# Nanobody substitutions against a DUF559 domain-containing protein

The nanobody covered a patch of helices and the neighbouring strand edge on its target, a DUF559 domain-containing protein from Microbacteriaceae. Every structure and binding effect described here was computed rather than measured.

Target sequence: MDAGRRAGAPKLRAALATIRVGAMSPLETDLRLALVDAHLPEPELDVEIRDSRGHLVAIADCAYPERRIVIEAEGDHHRTDAAQWARDIERAAALASLGWDVVRATSAHIRGWDRRVVRMVRAALARSG

Starting nanobody: QVQLQESGGGLVQAGGSLRLSCAASGSGSTPDVMGWYRQAPGKQRELVAAIKRDGNPGYANSVKGRFTISRDNAANTVYLQMNSLKPEDTAVYYCNVLYIDRDGREIFYWGQGTQVTVSS

Predicted complex (target, then binder):
């Protein structure tokens, strides 16, 4: 039964995160840095989330798997294709049904002068205990 | 507490039409996304259509061109116009709404479902 990332592979995931840093969007990079600079727990990257039958539901760019929190960096999606948009909703609903707390952070939340995203993530961590 | 009231389901012959509606109440705000899912016996629940607050819709491939989703933000109500219905559209149809609160948390509510049966 897989309920997200297994704790027994930290070295492999660290190596994969290093390889994947060049593939992260600039907004996702700013998100990670904002959380680290605020001394919040370091989020895990590219976390695979699977349902109870082992089917892959999502790959979360930024997450706290032990707390079941996903943080989604949302760029300007004003012109997002409708089919992709519908799949994004289906993905979000599936994550919620598996008990994940999904926090959606816009560019303004991440890059604004007050870095609102830090308060948003603190609230999610507080809800999880 | 958000409550969803679905209506419009029923029995219809193939080629016919139905219009589903779902009103959301109990929140002081307009849902960020409203949508419809369906589940046929023995199958997984699947997205049918969803629509953002700004009216931008999205459809599953199986219903494109036959179904039209719309919403009335003043009434917090979502509609699904289902035309050219086929027996494979037979399912329980569930209303769904998504709110994004000021802390960015995505909160979903589901309706109780309404049966749509398409006979040949």
């Amino acid at each position: 039964m897989d309920a997200g990332r297994r704790a027994g592979a930290p070295k492999l995931r660290a190596a994969l995160a290093t390889i994947r840093v060049g593939a992260m969007s600039p907004l996702e990079t700013d998100l990670r840095l904002a959380l680290v600079d605020a001394h919040l727990p370091e989020p895990e990257l590219d976390v695979e989330i699977r349902d109870s039958r082992g089917h892959l539901v999502a790959i979360a760019d930024c997450a706290y798997p032990e707390r079941r929190i996903v943080i989604e960096a949302e760029g300007d999606h004003h012109r997002t294709d409708a089919a992709q948009w519908a799949r994004d909703i289906e993905r979000a609903a599936a994550l919620a049904s598996l008990g994940w707390d999904v926090v959606r952070a816009t560019s303004a939340h991440i890059r604004g002068w007050d870095r609102r995203v830090v308060r948003m993530v603190r609230a999610a961590l507080a809800r999880s205990g | 507490q958000v409550q969803l009231q679905e209506s419009g389901g029923g029995l219809v012959q193939a080629g016919g039409s139905l219009r589903l509606s779902c009103a959301a109440s109990g929140s002081g705000s307009t849902p960020d996304v409203m949508g419809w899912y369906r589940q046929a016996p023995g199958k997984q629940r699947e997205l049918v259509a969803a629509i953002k607050r700004d009216g931008n819709p999205g459809y599953a491939n199986s219903v494109k061109g036959r179904f039209t989703i719309s919403r009335d933000n003043a009434a917090n109500t979502v509609y699904l116009q289902m035309n050219s219905l086929k027996p494979e559209d037979t399912a329980v149809y569930y209303c769904n709404v998504l709110y994004i609160d000021r802390d960015g948390r995505e909160i979903f509510y589901w309706g109780q479902g309404t049966q749509v049966t398409v006979s040949s």

Numbering is sequential along each chain. Initially, the binder's CDR1 and CDR2 gathered around target Trp85, while CDR3 ran along the target strand from Asp101 to Arg104.

## Step 1: Phe108→Gln

Binder Phe108, in CDR3, rested against target Ala92, Ala93 and Ala96. According to the prediction, the Gln variant bound worse than the starting design. It had no reliable pose. Small alanines leave a nonpolar helix face that probably suited a ring better than an amide.

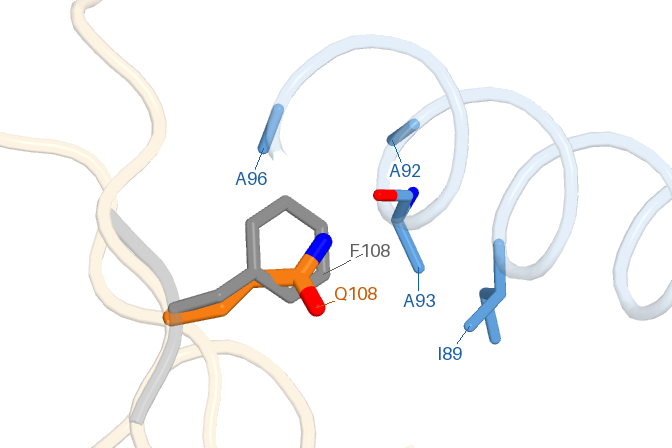
Phe108→Gln near target Ala92, Ala93 and Ala96, with the old side chain gray, the new one orange and target residues blue. Dashes in these pictures mark polar contacts in a single prediction; the text counts only contacts that most of the models share.

## Step 2: Ile51→Glu, Gly58→Asn, Ile100→Phe

In CDR2, Ile51 grazed target Trp85, and Gly58 grazed target Ala82 and Trp85. CDR3 Ile100 just reached target Arg104. Compared with the best design so far, the variant showed a loss of predicted affinity. Its placement was uncertain, and no single substitution could be blamed.

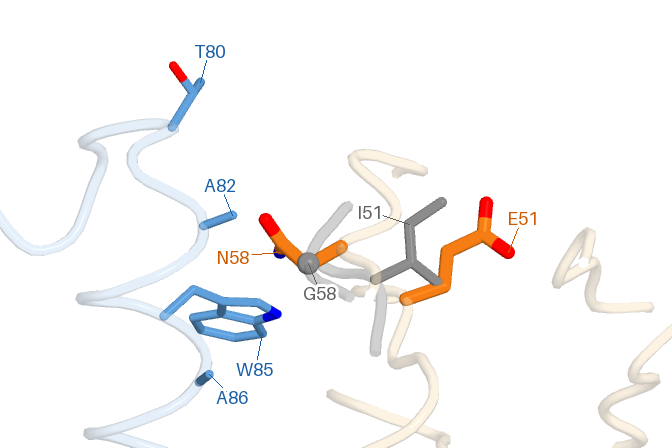
Gly58→Asn and Ile51→Glu near target Ala82, Trp85 and Ala86.

## Step 3: Pro57→His, Asp103→Ser, Arg105→Ser

CDR2 Pro57 brushed target Ala82 and Trp85. In CDR3, Asp103 skimmed target Val103, Met120 and Ala123, while Arg105 lay against target Asp101 and the like-charged Arg127. When these substitutions were introduced, predicted binding was greatly weakened. No dependable pose emerged, and any relief of charge repulsion was apparently outweighed.

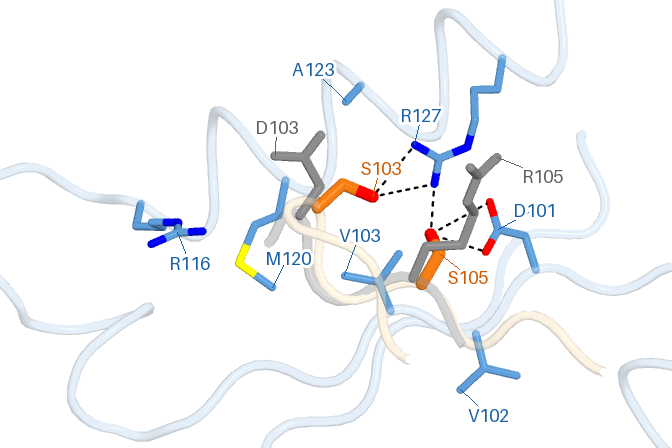
Arg105→Ser and Asp103→Ser near target Asp101, Met120 and Arg127.

## Step 4: Asn56→Gln

CDR2 Asn56 made marginal contact with target Trp85. Introducing Gln gave essentially no shift in predicted binding. The longer side chain settled against the indole, but its polar tip may have gained little there.

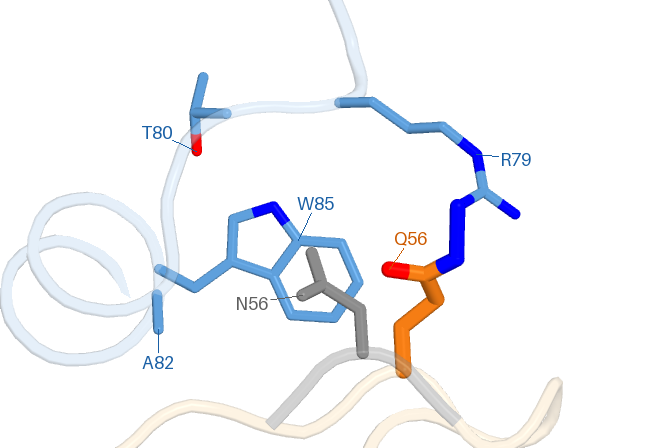
Asn56→Gln near target Ala82 and Trp85.

## Step 5: Pro57→Val, Asp103→Glu, Arg105→Tyr

Binder Pro57 sat at the fringe of target Trp85, and binder Asp103 at that of target Met120. Binder Arg105 met target Asp101 and Arg127. The computed verdict was far worse than the best design so far. Without a trustworthy pose, the cause remained open.

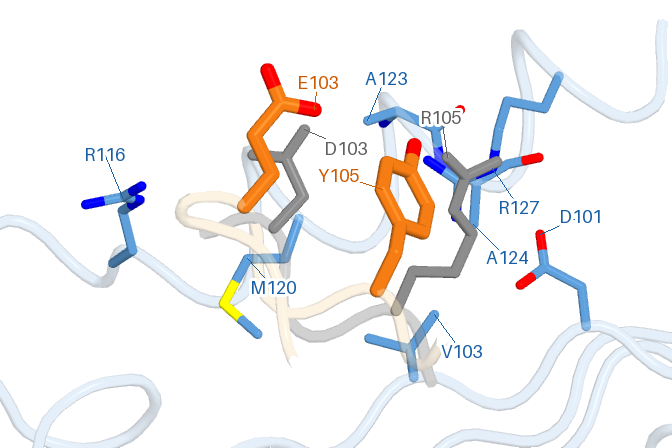
Arg105→Tyr and Asp103→Glu, overlaid on the earlier design's pose, near target Asp101, Met120 and Arg127.

## Step 6: Ile51→Phe

Binder Ile51 scarcely reached target Trp85. According to the prediction, the Phe variant bound about as well as the best design so far. Contact stayed marginal, suggesting that the extra bulk added little to the interface.

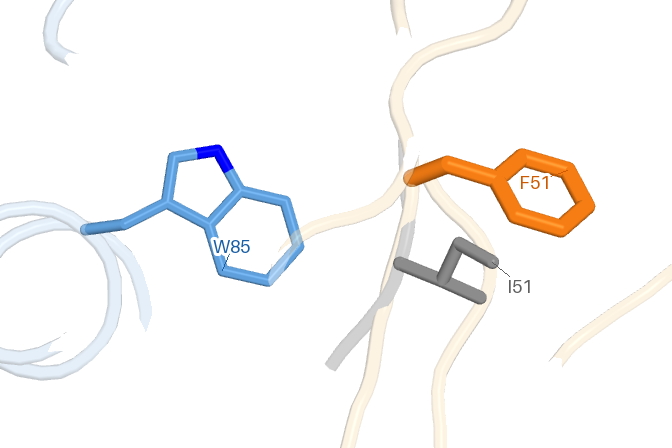
Ile51→Phe near target Trp85.

## Step 7: Lys52→Val

CDR2 Lys52 leaned on target Trp85. Compared with the best design so far, the Val variant showed little change in predicted affinity. Valine kept the contact, so lysine's hydrocarbon stem probably mattered more than its charge.

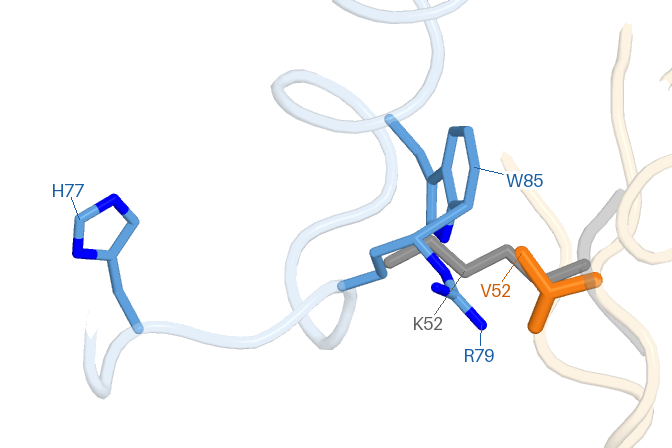
Lys52→Val near target His77, Arg79 and Trp85.

## Step 8: Gly104→Ala, Glu106→Gln, Phe108→Leu

In CDR3, Gly104 and Glu106 made backbone-to-backbone hydrogen bonds with target Arg104 and Val102, respectively. Binder Glu106 also lay against both and formed a salt bridge with that arginine, while binder Phe108 covered the target's alanine patch. With all three replaced, predicted binding was greatly weakened. The variant could not be placed reliably, perhaps because strand and helix contacts were disturbed together.

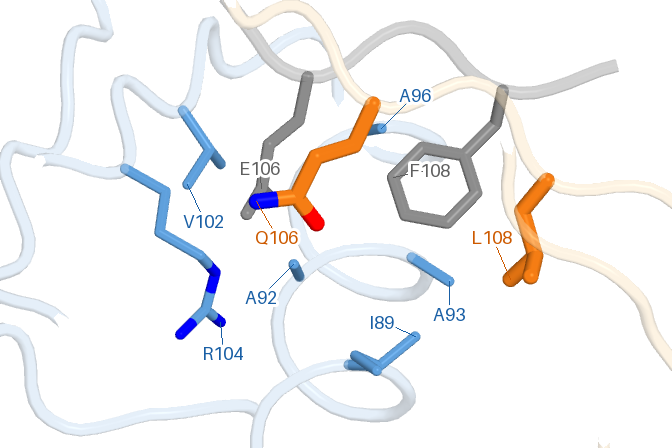
Glu106→Gln and Phe108→Leu near target Ala92, Ala96, Val102 and Arg104.

## Step 9: Gly58→Gln

Binder Gly58 lightly touched target Ala82 and Trp85. Introducing Gln brought a decline in predicted binding. The pose was uncertain, but an amide may have been costly to bury against this largely nonpolar surface.

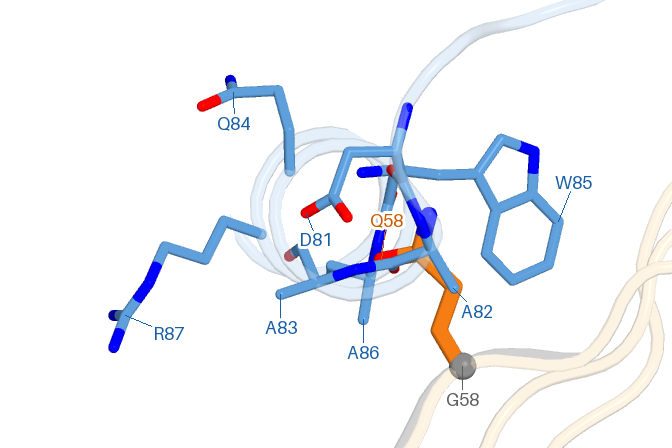
Gly58→Gln, overlaid on the earlier design's pose, near target Ala82, Trp85 and Ala86.

## Step 10: Ala50→Asn, Asp103→Ala, Arg105→Pro

CDR2 Ala50 sat against target Trp85, while binder Asp103 and Arg105 faced the target helix bearing Met120 and Arg127. The prediction came out far worse than for the best design so far. No credible pose resulted. Proline might have distorted the CDR3 strand pairing, or asparagine crowded the tryptophan.

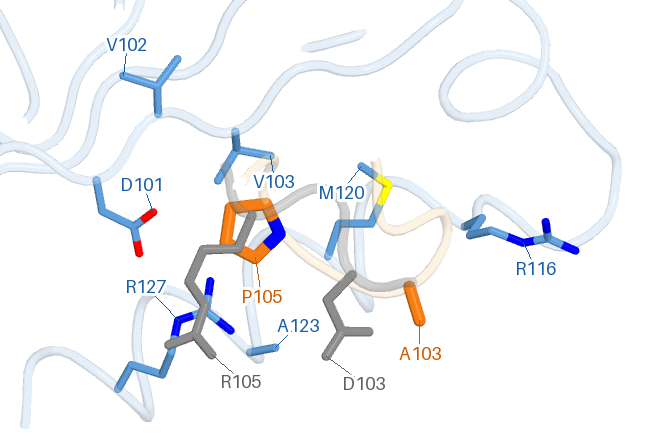
Arg105→Pro and Asp103→Ala near target Asp101, Met120 and Arg127.

## Step 11: Val33→Ile, Ile51→Met, Glu106→Asp

CDR1 Val33 contacted target Trp85, which binder Ile51 only grazed. Binder Glu106 engaged target Val102 and Arg104. According to the prediction, this variant bound worse than the best design so far. Its pose was unresolved. Each substitution preserved charge, so altered shape may have been responsible.

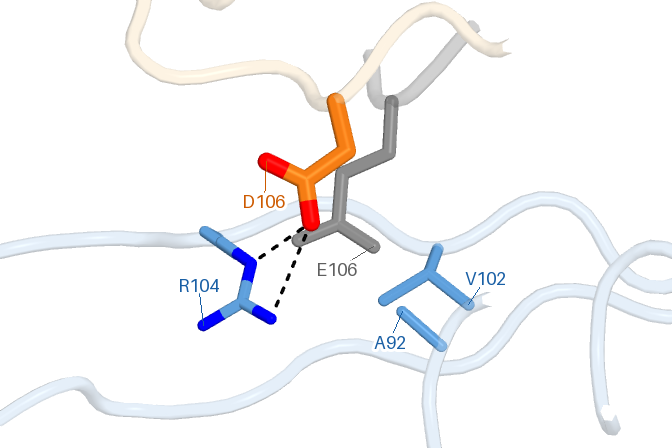
Glu106→Asp near target Ala92, Val102 and Arg104.

## Step 12: Ala50→Thr, Asp103→Ser, Arg105→Gln

Binder Ala50 adjoined target Trp85, binder Asp103 skimmed target Met120, and binder Arg105 met target Asp101 and Arg127. Compared with the best design so far, the variant showed a large loss of predicted affinity. It lacked a reliable pose. Every change of binder positions 103 and 105 so far had included a CDR2 substitution, so either loop could have caused those losses.

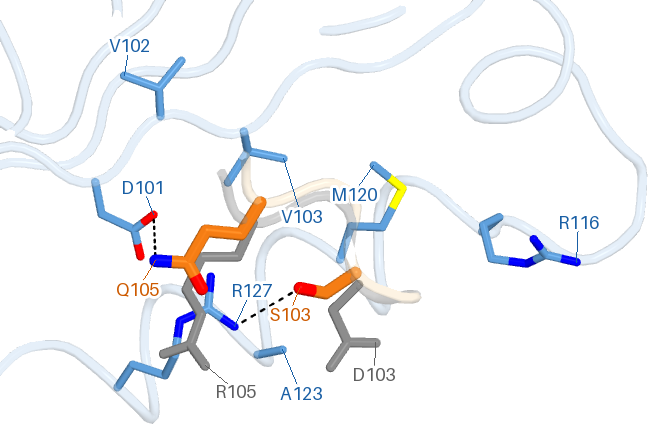
Arg105→Gln and Asp103→Ser near target Asp101, Met120 and Arg127.

## Step 13: Gly58→Met

Binder Gly58 offered little contact to target Ala82 and Trp85. When Met was introduced, predicted binding was left essentially unchanged. Methionine lay against target Trp85 and Ala86 without evident benefit. Its tolerance suggested that the similarly sized glutamine had suffered from polarity more than bulk.

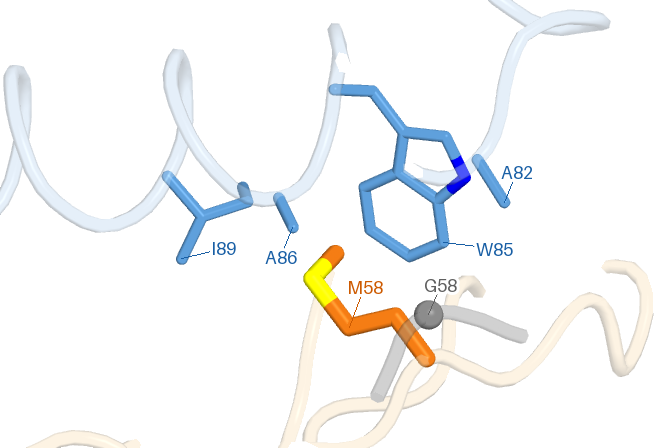
Gly58→Met near target Trp85 and Ala86.

## Step 14: Gly58→Ser, Asp103→Glu, Gly104→Thr

Binder Gly58 and Asp103 touched the target's helices lightly, while binder Gly104 paired with the backbone of target Arg104. Introducing these substitutions gave a steep decline in predicted binding. No firm pose emerged. Branched threonine might have hindered the pairing, although its effect was not isolated.

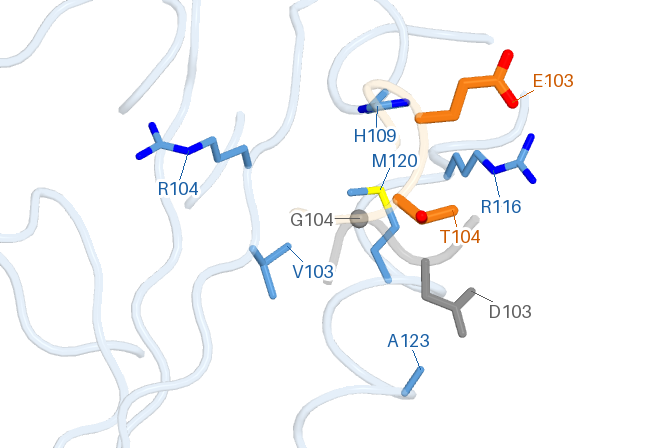
Gly104→Thr and Asp103→Glu near target Val103, Arg104 and Met120.

## Step 15: Asn56→Met

Binder Asn56 only just reached target Trp85. The computed verdict on Met was far better than the best design so far, until then the starting nanobody, and Met56 was carried forward. It rested against the indole. Glutamine had also done so without benefit, so the gain probably came from covering the ring with a flexible, nonpolar side chain.

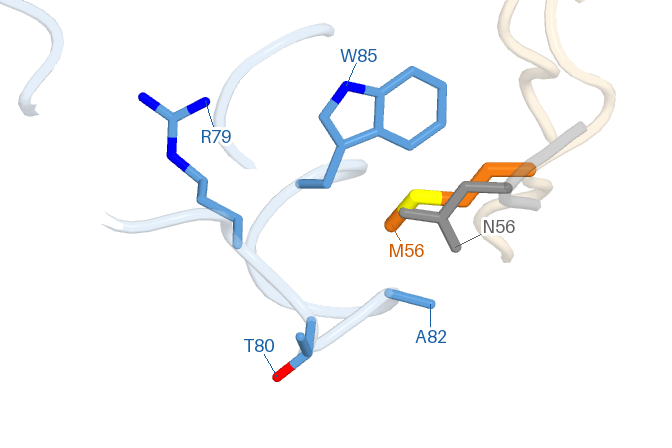
Asn56→Met near target Ala82 and Trp85.

## Step 16: Leu98→Lys, Arg105→Lys, Glu106→Trp

In the Met56 design, CDR3 Leu98 brushed target Ile89, binder Arg105 lay against target Arg127, and binder Glu106 held target Val102 and Arg104. According to the prediction, the variant bound worse than that design.

The pose changed. Binder Lys98 contacted target Ile89 and formed a salt bridge with target Glu90, binder Lys105 had no lasting contact, and binder Trp106 moved to target Ile89. The new contacts apparently did not repay those lost at the strand.

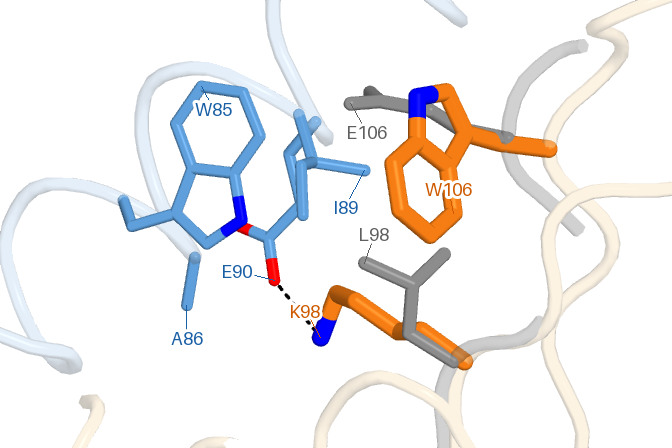
Glu106→Trp and Leu98→Lys near target Ile89 and Glu90, with the old binder overlaid on the new pose.

## Step 17: Leu98→Pro

Binder Leu98 had only a glancing contact with target Ile89. Compared with the best design so far, the Pro variant showed a large loss of predicted affinity.

Proline made no persistent contact. Binder Asp103 gained a salt bridge to target Arg127, but binder Leu47 lost its backbone hydrogen bond to target Glu90, and binder Met56 left target Trp85. Proline, which lacks a backbone NH, probably distorted the base of CDR3 and shifted the wider interface.

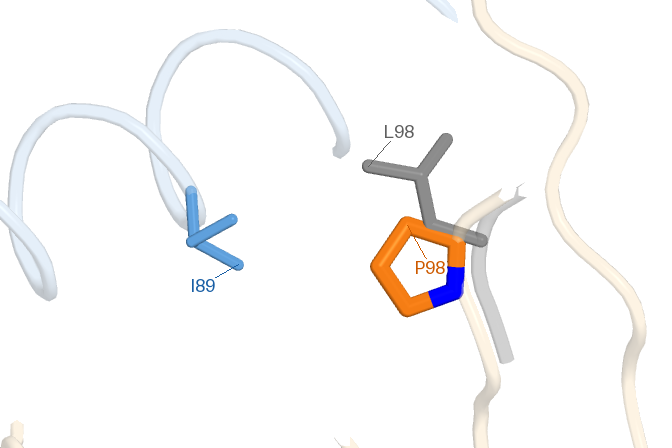
Leu98→Pro near target Ile89.

## Step 18: Asp103→Tyr, Arg105→Lys, Glu106→Leu

In the Met56 design, binder Asp103 rested on target Met120 and Ala123, and binder Arg105 on target Arg127. Binder Glu106 paired with target Val102 and formed a salt bridge with target Arg104. When these substitutions were introduced, predicted binding was greatly improved, and all three were kept.

Binder Tyr103 covered the same nonpolar pair, plausibly suiting it better than a carboxylate. Binder Lys105 contacted target Asp101 while staying against the like-charged Arg127. Binder Leu106 gave up the salt bridge but kept the backbone hydrogen bond and the packing with target Val102 and Arg104. Better nonpolar burial may explain the gain, but no substitution could be credited alone.

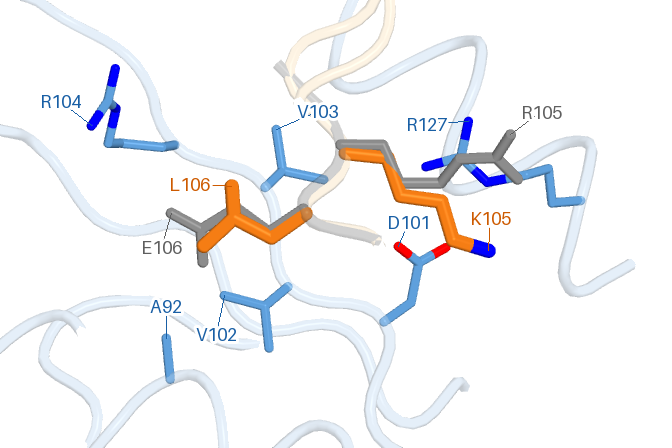
Arg105→Lys and Glu106→Leu near target Asp101, Val102, Arg104 and Arg127.

## What this target wants from a binder

The best design overall carried Asn56→Met, Asp103→Tyr, Arg105→Lys and Glu106→Leu. It was predicted to bind far better than the start, with a confidently modelled interface.

Final nanobody: QVQLQESGGGLVQAGGSLRLSCAASGSGSTPDVMGWYRQAPGKQRELVAAIKRDGMPGYANSVKGRFTISRDNAANTVYLQMNSLKPEDTAVYYCNVLYIDRYGKLIFYWGQGTQVTVSS

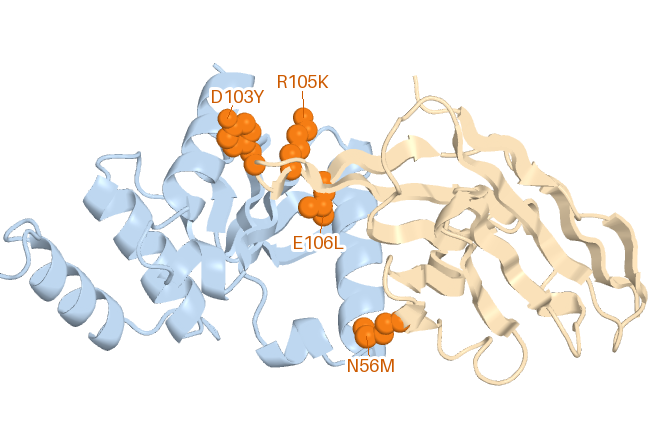
The final complex, with the target pale blue, the binder pale orange and side chains that differ from the start as orange spheres.

The predictions favored a nonpolar surround for target Trp85, formed by binder Val33, Ala50, Met56 and the stem of Lys52, where valine also served. Met56 gave the only gain traced to a single substitution. Further along that helix, they favored aromatic binder Phe108 over target Ala92, Ala93 and Ala96, alongside contacts from framework Tyr37, Leu47 and Trp110.

At the target strand, they favored backbone pairing through binder positions 104 and 106, with Gly104 retained and Tyr103, Lys105 and Leu106 taken as a set. That combination needed no salt bridge to target Arg104. They disfavored glutamine at binder positions 58 and 108, proline at 98, and the combination that pulled position 106 off the strand.